# Mutating a minibinder against an ArsR family transcriptional regulator

Target, an ArsR family transcriptional regulator: MASDRLSETFSALADPTRRAILARLTHGETSVSELAEPFDMSLPAISKHLKVLERAGLIARGRSAQWRPCRLEASALKDANEWMGQYRKFWEQEFERLDAGSREPQATEKKRGPTKSK

Starting minibinder, 91 residues: GMSLEEILKKMAEGLAEKYKDELIEYAKENGIDTVIYYLEEHAGKEVYKKGEELALELYDITDELEDAESEEEKEEAFEKLVELFEKVAAQ

A model of the two together, with the target as the first chain:
């Protein structure tokens, strides 16, 4: 049985090297050798990262007779972003609550929109 | 031991059957994904010089290696790789 897709995505993202690889690929597809150079990594070392990313669906290999570039696959990132977005309203409300609560009484006080706590 | 580059050069020069087990051992020690990516980038360039169809066949084989779920499936893919390199050497 495969683990769920979202878990695979977050597990793959839980490494700074893999996040840097993805960031590089936002600028365009490239070869494995070209990816390895900026990271000062051996082929075995970068290959392990690329496999994790590929199994998570975060990168894919293109295909032509001349080469197979690594390219970013955005759908898994989009799904992770959407999942985290469920919590955006929570922390926006929390920041509004903390901002309202951290204001000390003053001679003049600016009102903010309604706080949604409680 | 031999570098992956050295192994694959020997295989492409007509010694594919002789060096198959060396490649398999390299894959066990360094990860099959290392072999797959090297084949696709570096051996693919040399194979492409011999024919576009041969390079596409190589990528079919590396896809089979990547998708293999058993040692038998991996061995079948390595045998196909030997056959491909034999075609390359026969050019």
């Amino acid at each position: 049985m495969a683990s769920d897709r979202l878990s695979e995505t977050f597990s793959a993202l839980a490494d700074p090297t893999r996040r840097a690889i993805l960031a590089r690929l936002t600028h365009g597809e490239t070869s494995v050798s070209e990816l390895a150079e900026p990271f000062d990594m051996s082929l075995p070392a970068i290959s392990k990262h690329l496999k994790v990313l590929e199994r998570a669906g975060l990168i894919a290999r293109g295909r032509s007779a001349q080469w197979r570039p690594c390219r970013l696959e955005a759908s898994a990132l989009k799904d992770a972003n959407e999942w985290m977005g469920q919590y955006r309203k929570f922390w926006e409300q929390e920041f509004e609550r903390l901002d309202a609560g951290s204001r000390e009484p003053q001679a003049t006080e600016k009102k903010r929109g309604p706080t949604k706590s409680k | 031991g031999m570098s992956l580059e050295e192994i694959l050069k020997k295989m492409a020069e007509g010694l594919a059957e002789k060096y198959k087990d060396e490649l398999i051992e390299y894959a066990k020690e360094n990860g099959i994904d290392t072999v797959i990516y090297y084949l696709e980038e570096h051996a693919g360039k040399e194979v492409y010089k011999k024919g576009e169809e041969l390079a596409l066949e190589l990528y079919d084989i590396t896809d089979e290696l990547e998708d293999a779920e058993s040692e038998e499936e991996k061995e079948e893919a390595f045998e196909k790789l030997v056959e491909l390199f034999e075609k390359v050497a026969a050019q």

The binder's third helix lies against target V32, S33 and a helical stretch from target L43 to E54. Its fourth helix meets the loop around target A65. Both face the basic patch of target R61, R63 and R68. Every structure and binding effect here is computed, not measured.

## The basic patch and its surroundings

The first variant has D to H at position 33 and E to D at position 40. Binder D33 rests on target S47 and K51, while binder E40 forms salt bridges with target R61 and R68. The pair improves predicted affinity and becomes the running best. Binder H33 touches only target K51, and the shorter acid keeps both bridges. Elsewhere, a hydrogen bond to target Q66 and a bridge to target K51 disappear, so the contacts do not explain the gain.

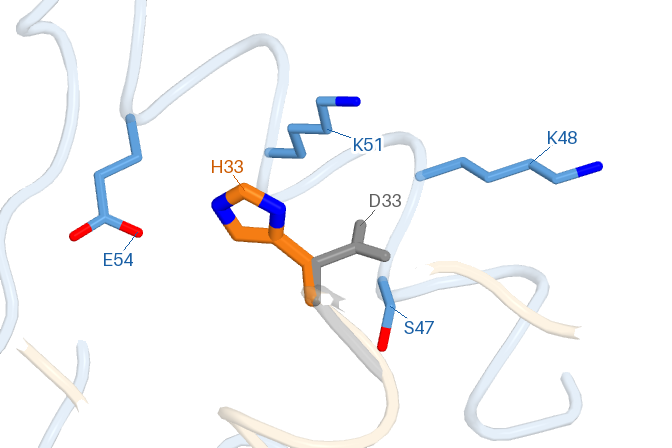
D to H at position 33 near target S47, K48, K51 and E54, with the old side chain gray, the new one orange and target residues blue. Throughout, dashed lines are the polar contacts of just the one model drawn; the text counts only contacts that most of the models share.

Next come E to P at position 52 and L to M at position 56. Both old residues touch target A65, and the leucine's backbone hydrogen-bonds to target R63. Computed affinity turns out about the same, and neither mutation is kept. The proline only grazes target A65, while the methionine keeps its predecessor's contacts and adds packing against target R63, perhaps an even trade.

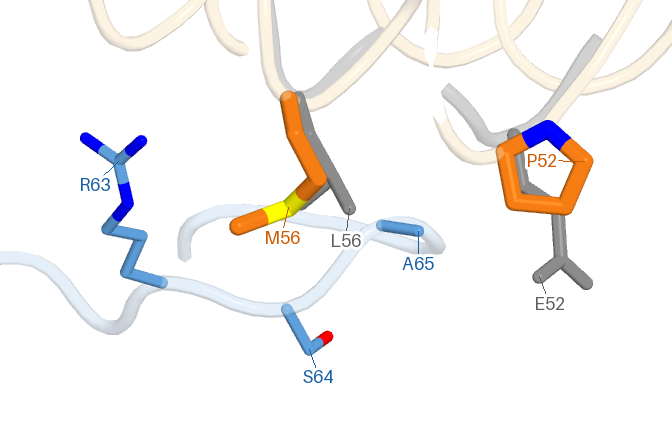
L to M at position 56 and E to P at position 52, with target R63, S64 and A65.

Y to I at position 38 and D to Y at position 40 replace a ring lying on target L43 and the acid bridging target R61 and R68. In silico, affinity declines relative to the running best. Binder I38 adds contact with target V32, but binder Y40 trades both bridges for a hydrogen bond to target R61, and links to target R63 vanish too. Lost charge pairing is a plausible cause, though the mutations are not separated.

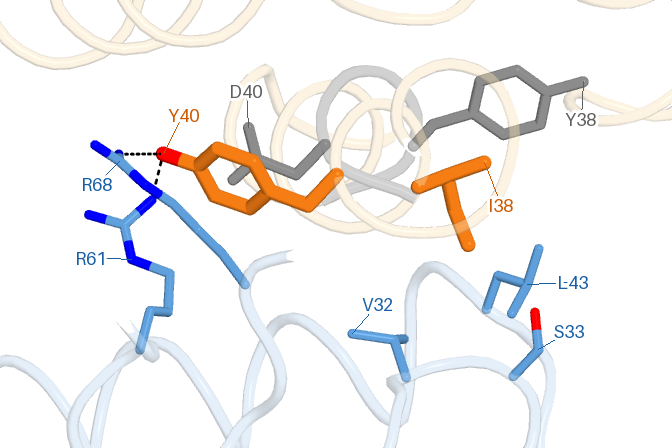
D to Y at position 40 and Y to I at position 38, with target V32, S33, L43, R61 and R68.

E to P at position 52 returns, now with E to F at position 66. Binder E52 touches target A65, and binder E66 sits near the like charge of target E54. Introduce both and the result is a large improvement in predicted binding, giving a new running best. The proline again barely reaches target A65, while binder F66 lies against target E54 and R55. Replacing repulsion with packing probably helps, although the gain belongs to the pair.

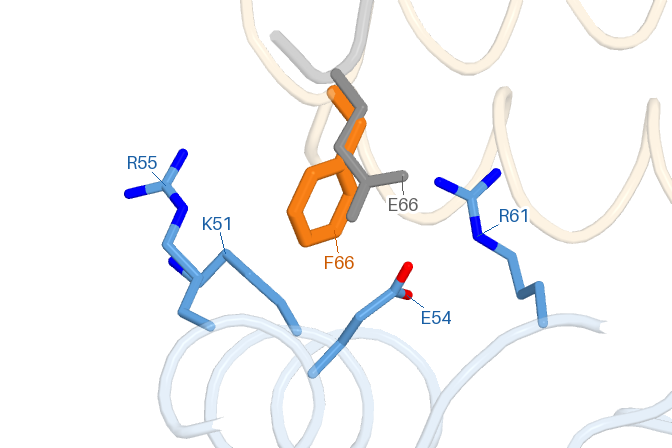
E to F at position 66, with target K51, E54, R55 and R61.

## The middle of helix 3 and its helix 4 neighbours

Y to I at position 37 changes a residue that nestles among target V32, S47, L50 and R61, hydrogen-bonding to target E54 and the backbone of target L50 and K51. With this mutation, modelled binding goes down sharply. No reliable pose emerges. A short, branched side chain presumably supplies neither the ring's reach nor the hydroxyl's bonds.

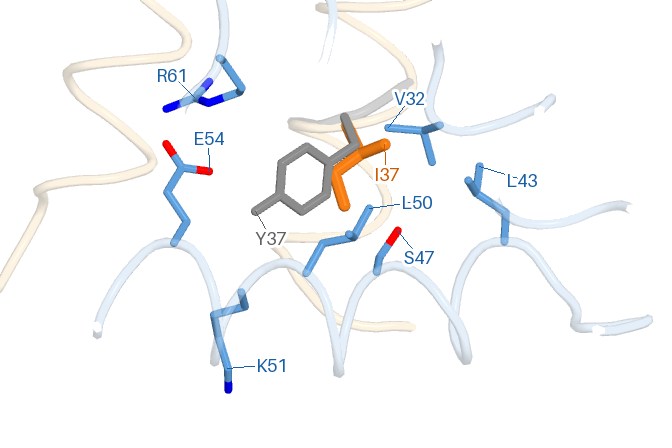
Y to I at position 37, overlaid on the earlier pose, with target V32, L43, S47, L50, K51, E54 and R61.

E to N at position 41 comes with T to D at position 62. Binder E41 hydrogen-bonds to target S31 and S33 and the backbone of target V32 and S33, while binder T62 bonds to target R68. This variant is predicted to engage the target far less strongly than the running best. It cannot be placed with confidence. Asparagine may be too short for the serine site, but either mutation could be responsible.

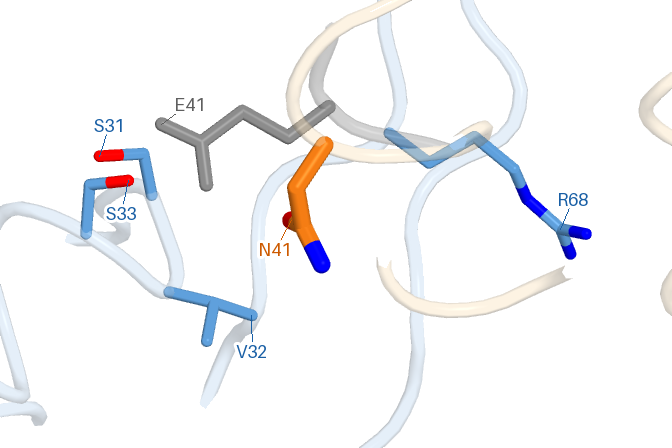
E to N at position 41, overlaid on the earlier pose, with target S31, V32, S33 and R68.

H to D at position 33 and D to R at position 40 alter the contact with target K51 and the bridges to target R61 and R68. Together they greatly weaken predicted affinity, leaving the pose uncertain. The starting design accommodates aspartate at position 33, so repulsion between the new arginine and the target's arginines is the likelier explanation.

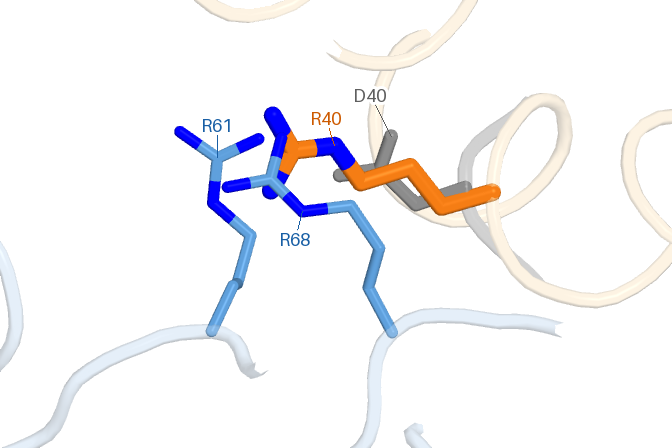
D to R at position 40, overlaid on the earlier pose, with target R61 and R68.

K to E at position 18 accompanies F to E at position 66. Binder K18, in helix 2, has no lasting target contact, whereas binder F66 leans on target E54 and R55. Computed affinity turns out much lower. Binder E18 also stays out of contact, and binder E66 bridges to target R61 but again sits near target E54. The new bridge seems not to repay the repulsion and lost packing, though an indirect effect from position 18 remains possible.

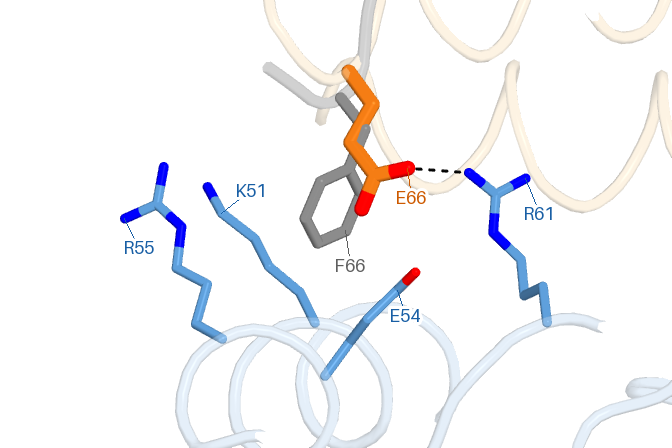
F to E at position 66, with target K51, E54, R55 and R61.

Y to R at position 37 and F to W at position 66 replace both rings that meet target E54. In silico, affinity falls far below that of the running best. There is no dependable pose to inspect. Arginine may be unwelcome near target K51 and R61, and tryptophan may be too bulky, but the effects cannot be separated.

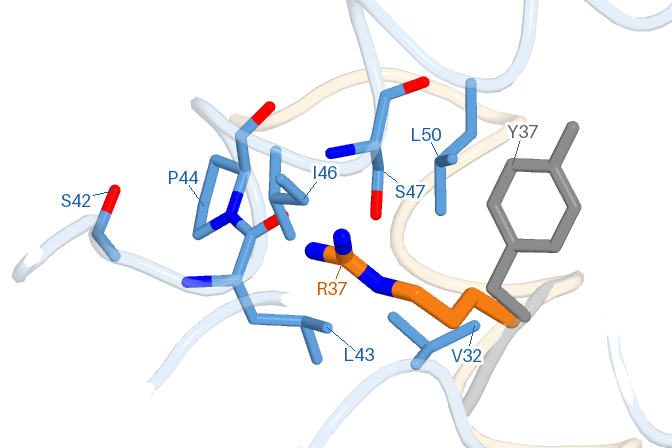
Y to R at position 37, overlaid on the earlier pose, with target V32, S42, L43, P44, I46, S47 and L50.

## The target's arginine loop and helical face

D to E at position 40 is paired with D to G at position 63. Both aspartates bridge to target R61 and R68, and binder D63 also reaches target R63. Introduce these and what follows is a steep decline in predicted binding. The binder shifts, with its E40 bridging target K51 and R68 and its G63 backbone bonding to target R55. Since glutamate at position 40 fits the starting pose, losing a central acid to helix-loosening glycine may matter more.

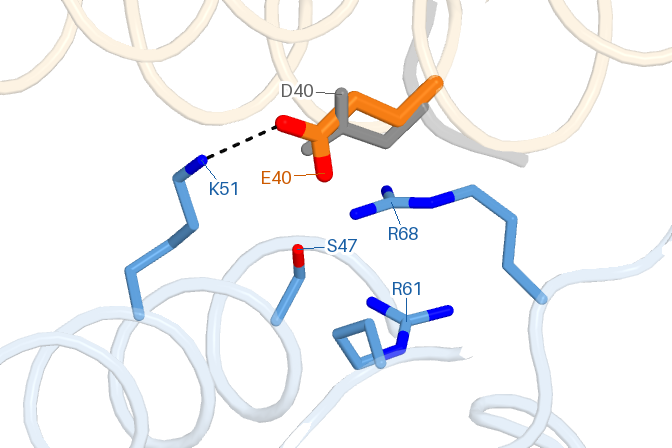
D to E at position 40, with the earlier binder overlaid on the variant's pose beside target S47, K51, R61 and R68.

L to E at position 56 changes a residue that holds target R63 only through its backbone. With this mutation, predicted binding goes up, and the variant becomes the running best. Binder E56 forms a salt bridge with target R63, probably putting an idle side chain to use. Binder D40 gains a backbone bond with target R68, and binder Y59 trades packing on target A65 for contacts with target R63 and Q66.

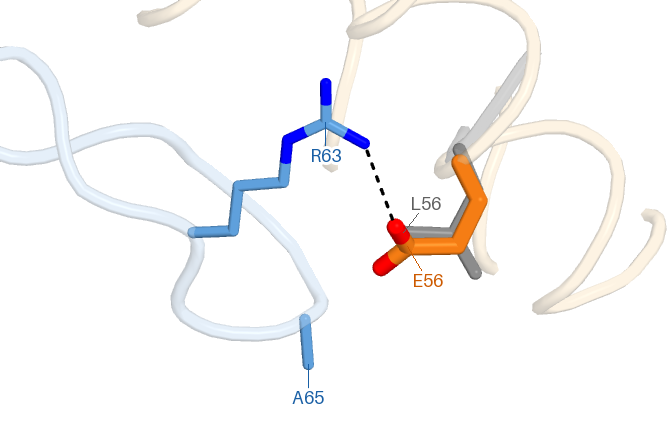
L to E at position 56, with target R63 and A65.

T to I at position 34 comes with A to V at position 55. Binder T34 sits against target L43 and P44, and binder A55 just brushes target A65. The variant is expected to engage the target much less strongly than the running best. Binder I34 retains only target P44, the valine adds nothing, and binder N30 loses contact with target P44. Bonds to the target loop's backbone also go, suggesting that extra bulk disturbs the fit.

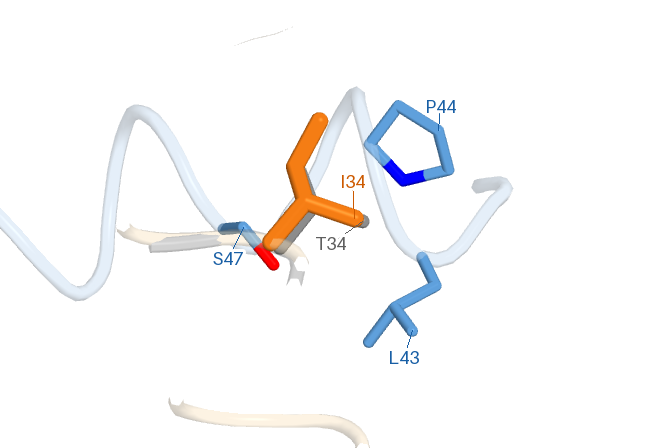
T to I at position 34, with target L43, P44 and S47.

T to D at position 62, now alone, replaces the threonine that hydrogen-bonds to target R68. It greatly weakens computed affinity. Binder D62 pairs with target K51 in a shifted pose, and binder N30, H33 and T34 lose contacts. An added acid can apparently favor a different basic partner at the expense of the wider interface.

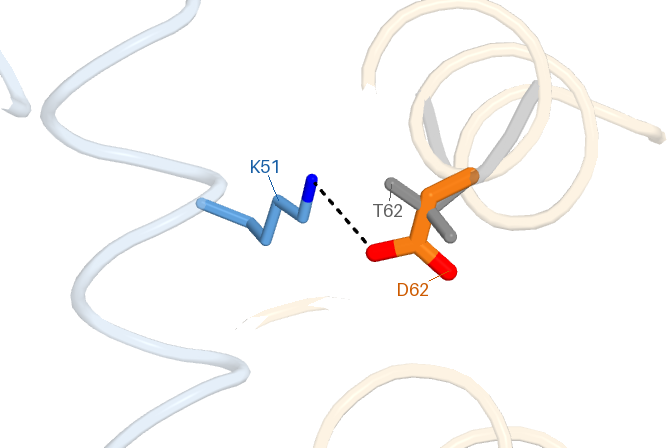
T to D at position 62, with the earlier binder overlaid on the variant's pose beside target K51.

E to W at position 56 swaps out an acid paired with target R63. Modelled affinity turns out far lower. The tryptophan spreads over target R63, S64 and A65 and makes a backbone bond to that arginine, but the bridge is gone, as are hydrogen bonds from binder D40, Y59 and T62. Charge seems more useful here than surface area.

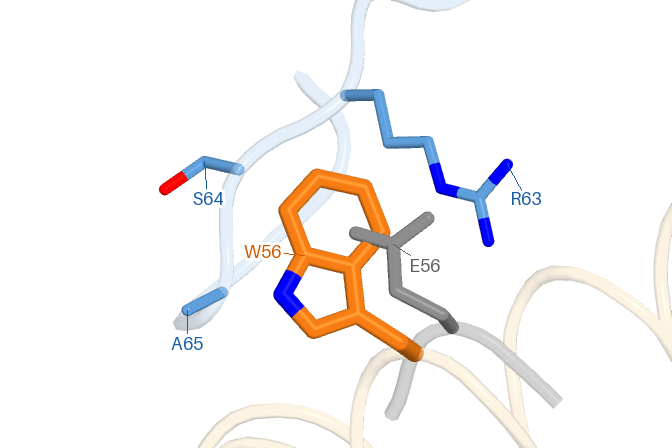
E to W at position 56, with target R63, S64 and A65.

D to F at position 60 and D to L at position 63 replace acids that bridge to target R63 and, for the latter, target R61 and R68 as well. In silico, affinity drops far below the running best's. No pose is trustworthy, plausibly because hydrophobic side chains leave those arginines short of counter-charges.

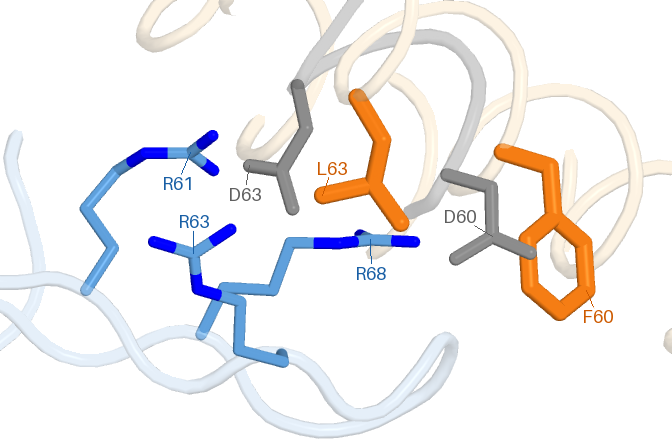
D to L at position 63 and D to F at position 60, with target R61, R63 and R68.

## The aromatic contacts and the serine site

F to L at position 66 changes the ring that now lies across target E54, R55 and R61. Introduce it and the result is a large decline in predicted binding. The leucine keeps a backbone bond to target R55 but packs only against target E54, and new contacts from binder H33 and Y37 do not compensate. This single mutation suggests that the broad ring matters beyond simply being uncharged.

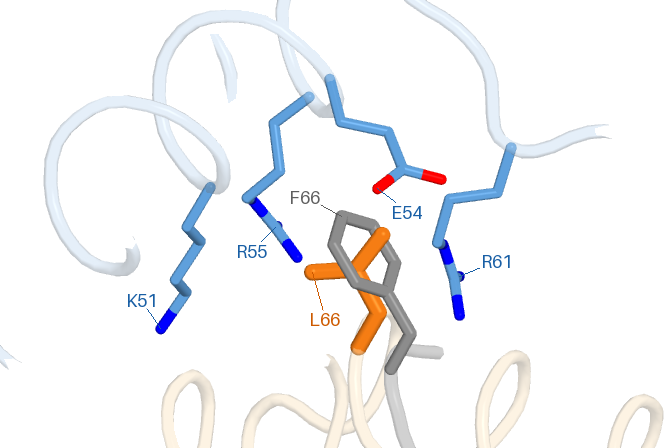
F to L at position 66, with target K51, E54, R55 and R61.

Y to W at position 37 and T to S at position 62 alter the tyrosine seated by target L50 and E54 and the threonine bonded to target R68. With both made, computed binding goes down steeply. The pose moves, placing binder W37 on target L43, P44 and S47 and bonding binder S62 to target K51. The larger ring may not fit the tyrosine's site, though the serine could also contribute.

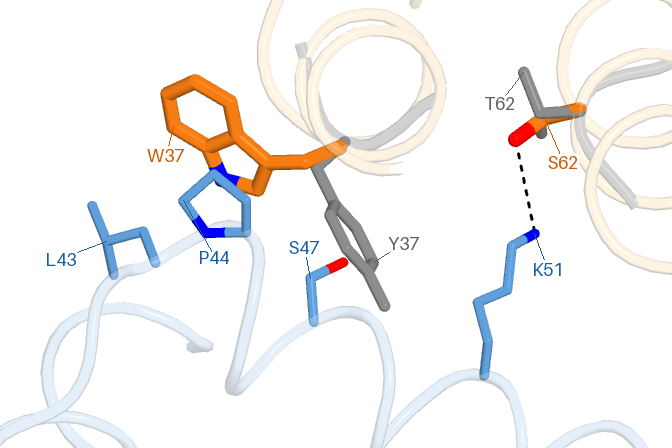
Y to W at position 37 and T to S at position 62, with the earlier binder overlaid on the variant's pose beside target L43, P44, S47 and K51.

E to H at position 41 replaces the carboxylate bonded to target S31, V32 and S33. The variant is predicted to engage the target far less strongly than the running best. The histidine touches target S31, V32 and P69 and bonds to the backbone of target V32 and R68, while binder D40 loses its bridge and binder T62 its hydrogen bond to target R68. The ring probably cannot reproduce the glutamate's bonds to the serines.

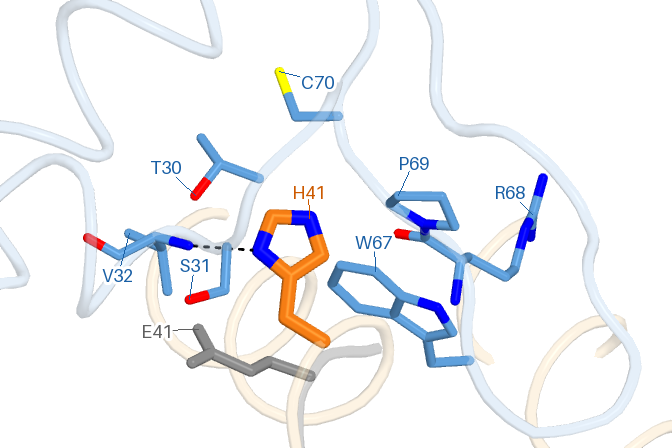
E to H at position 41, with target T30, S31, V32, W67, R68, P69 and C70.

## The whole interface

The best design overall carries H33, D40, P52, E56 and F66 and is predicted to bind far better than the start: GMSLEEILKKMAEGLAEKYKDELIEYAKENGIHTVIYYLDEHAGKEVYKKGPELAEELYDITDELFDAESEEEKEEAFEKLVELFEKVAAQ

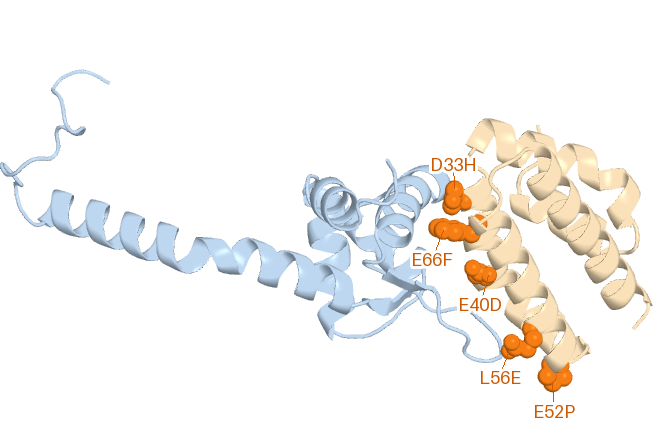
The final complex, with the target pale blue, the binder pale orange and side chains that differ from the start as orange spheres.

The predictions favor acids at binder positions 40, 56, 60 and 63, facing target R61, R63 and R68. They favor tyrosine at position 37 for combined packing and hydrogen bonding, glutamate at 41 for the target's serines, and phenylalanine at 66 across target E54 and R55. Threonine is preferred at 62 and probably at 34. Binder H33 and P52 arrive only alongside other mutations, so their own value is unresolved.

The predictions disfavor basic or hydrophobic replacements for the arginine-facing acids, an acid beside target E54, and added bulk at positions 34 and 55 together. Even against this basic surface, negative charge needs careful placement: it improves modelled binding at position 56 but displaces the binder at position 62.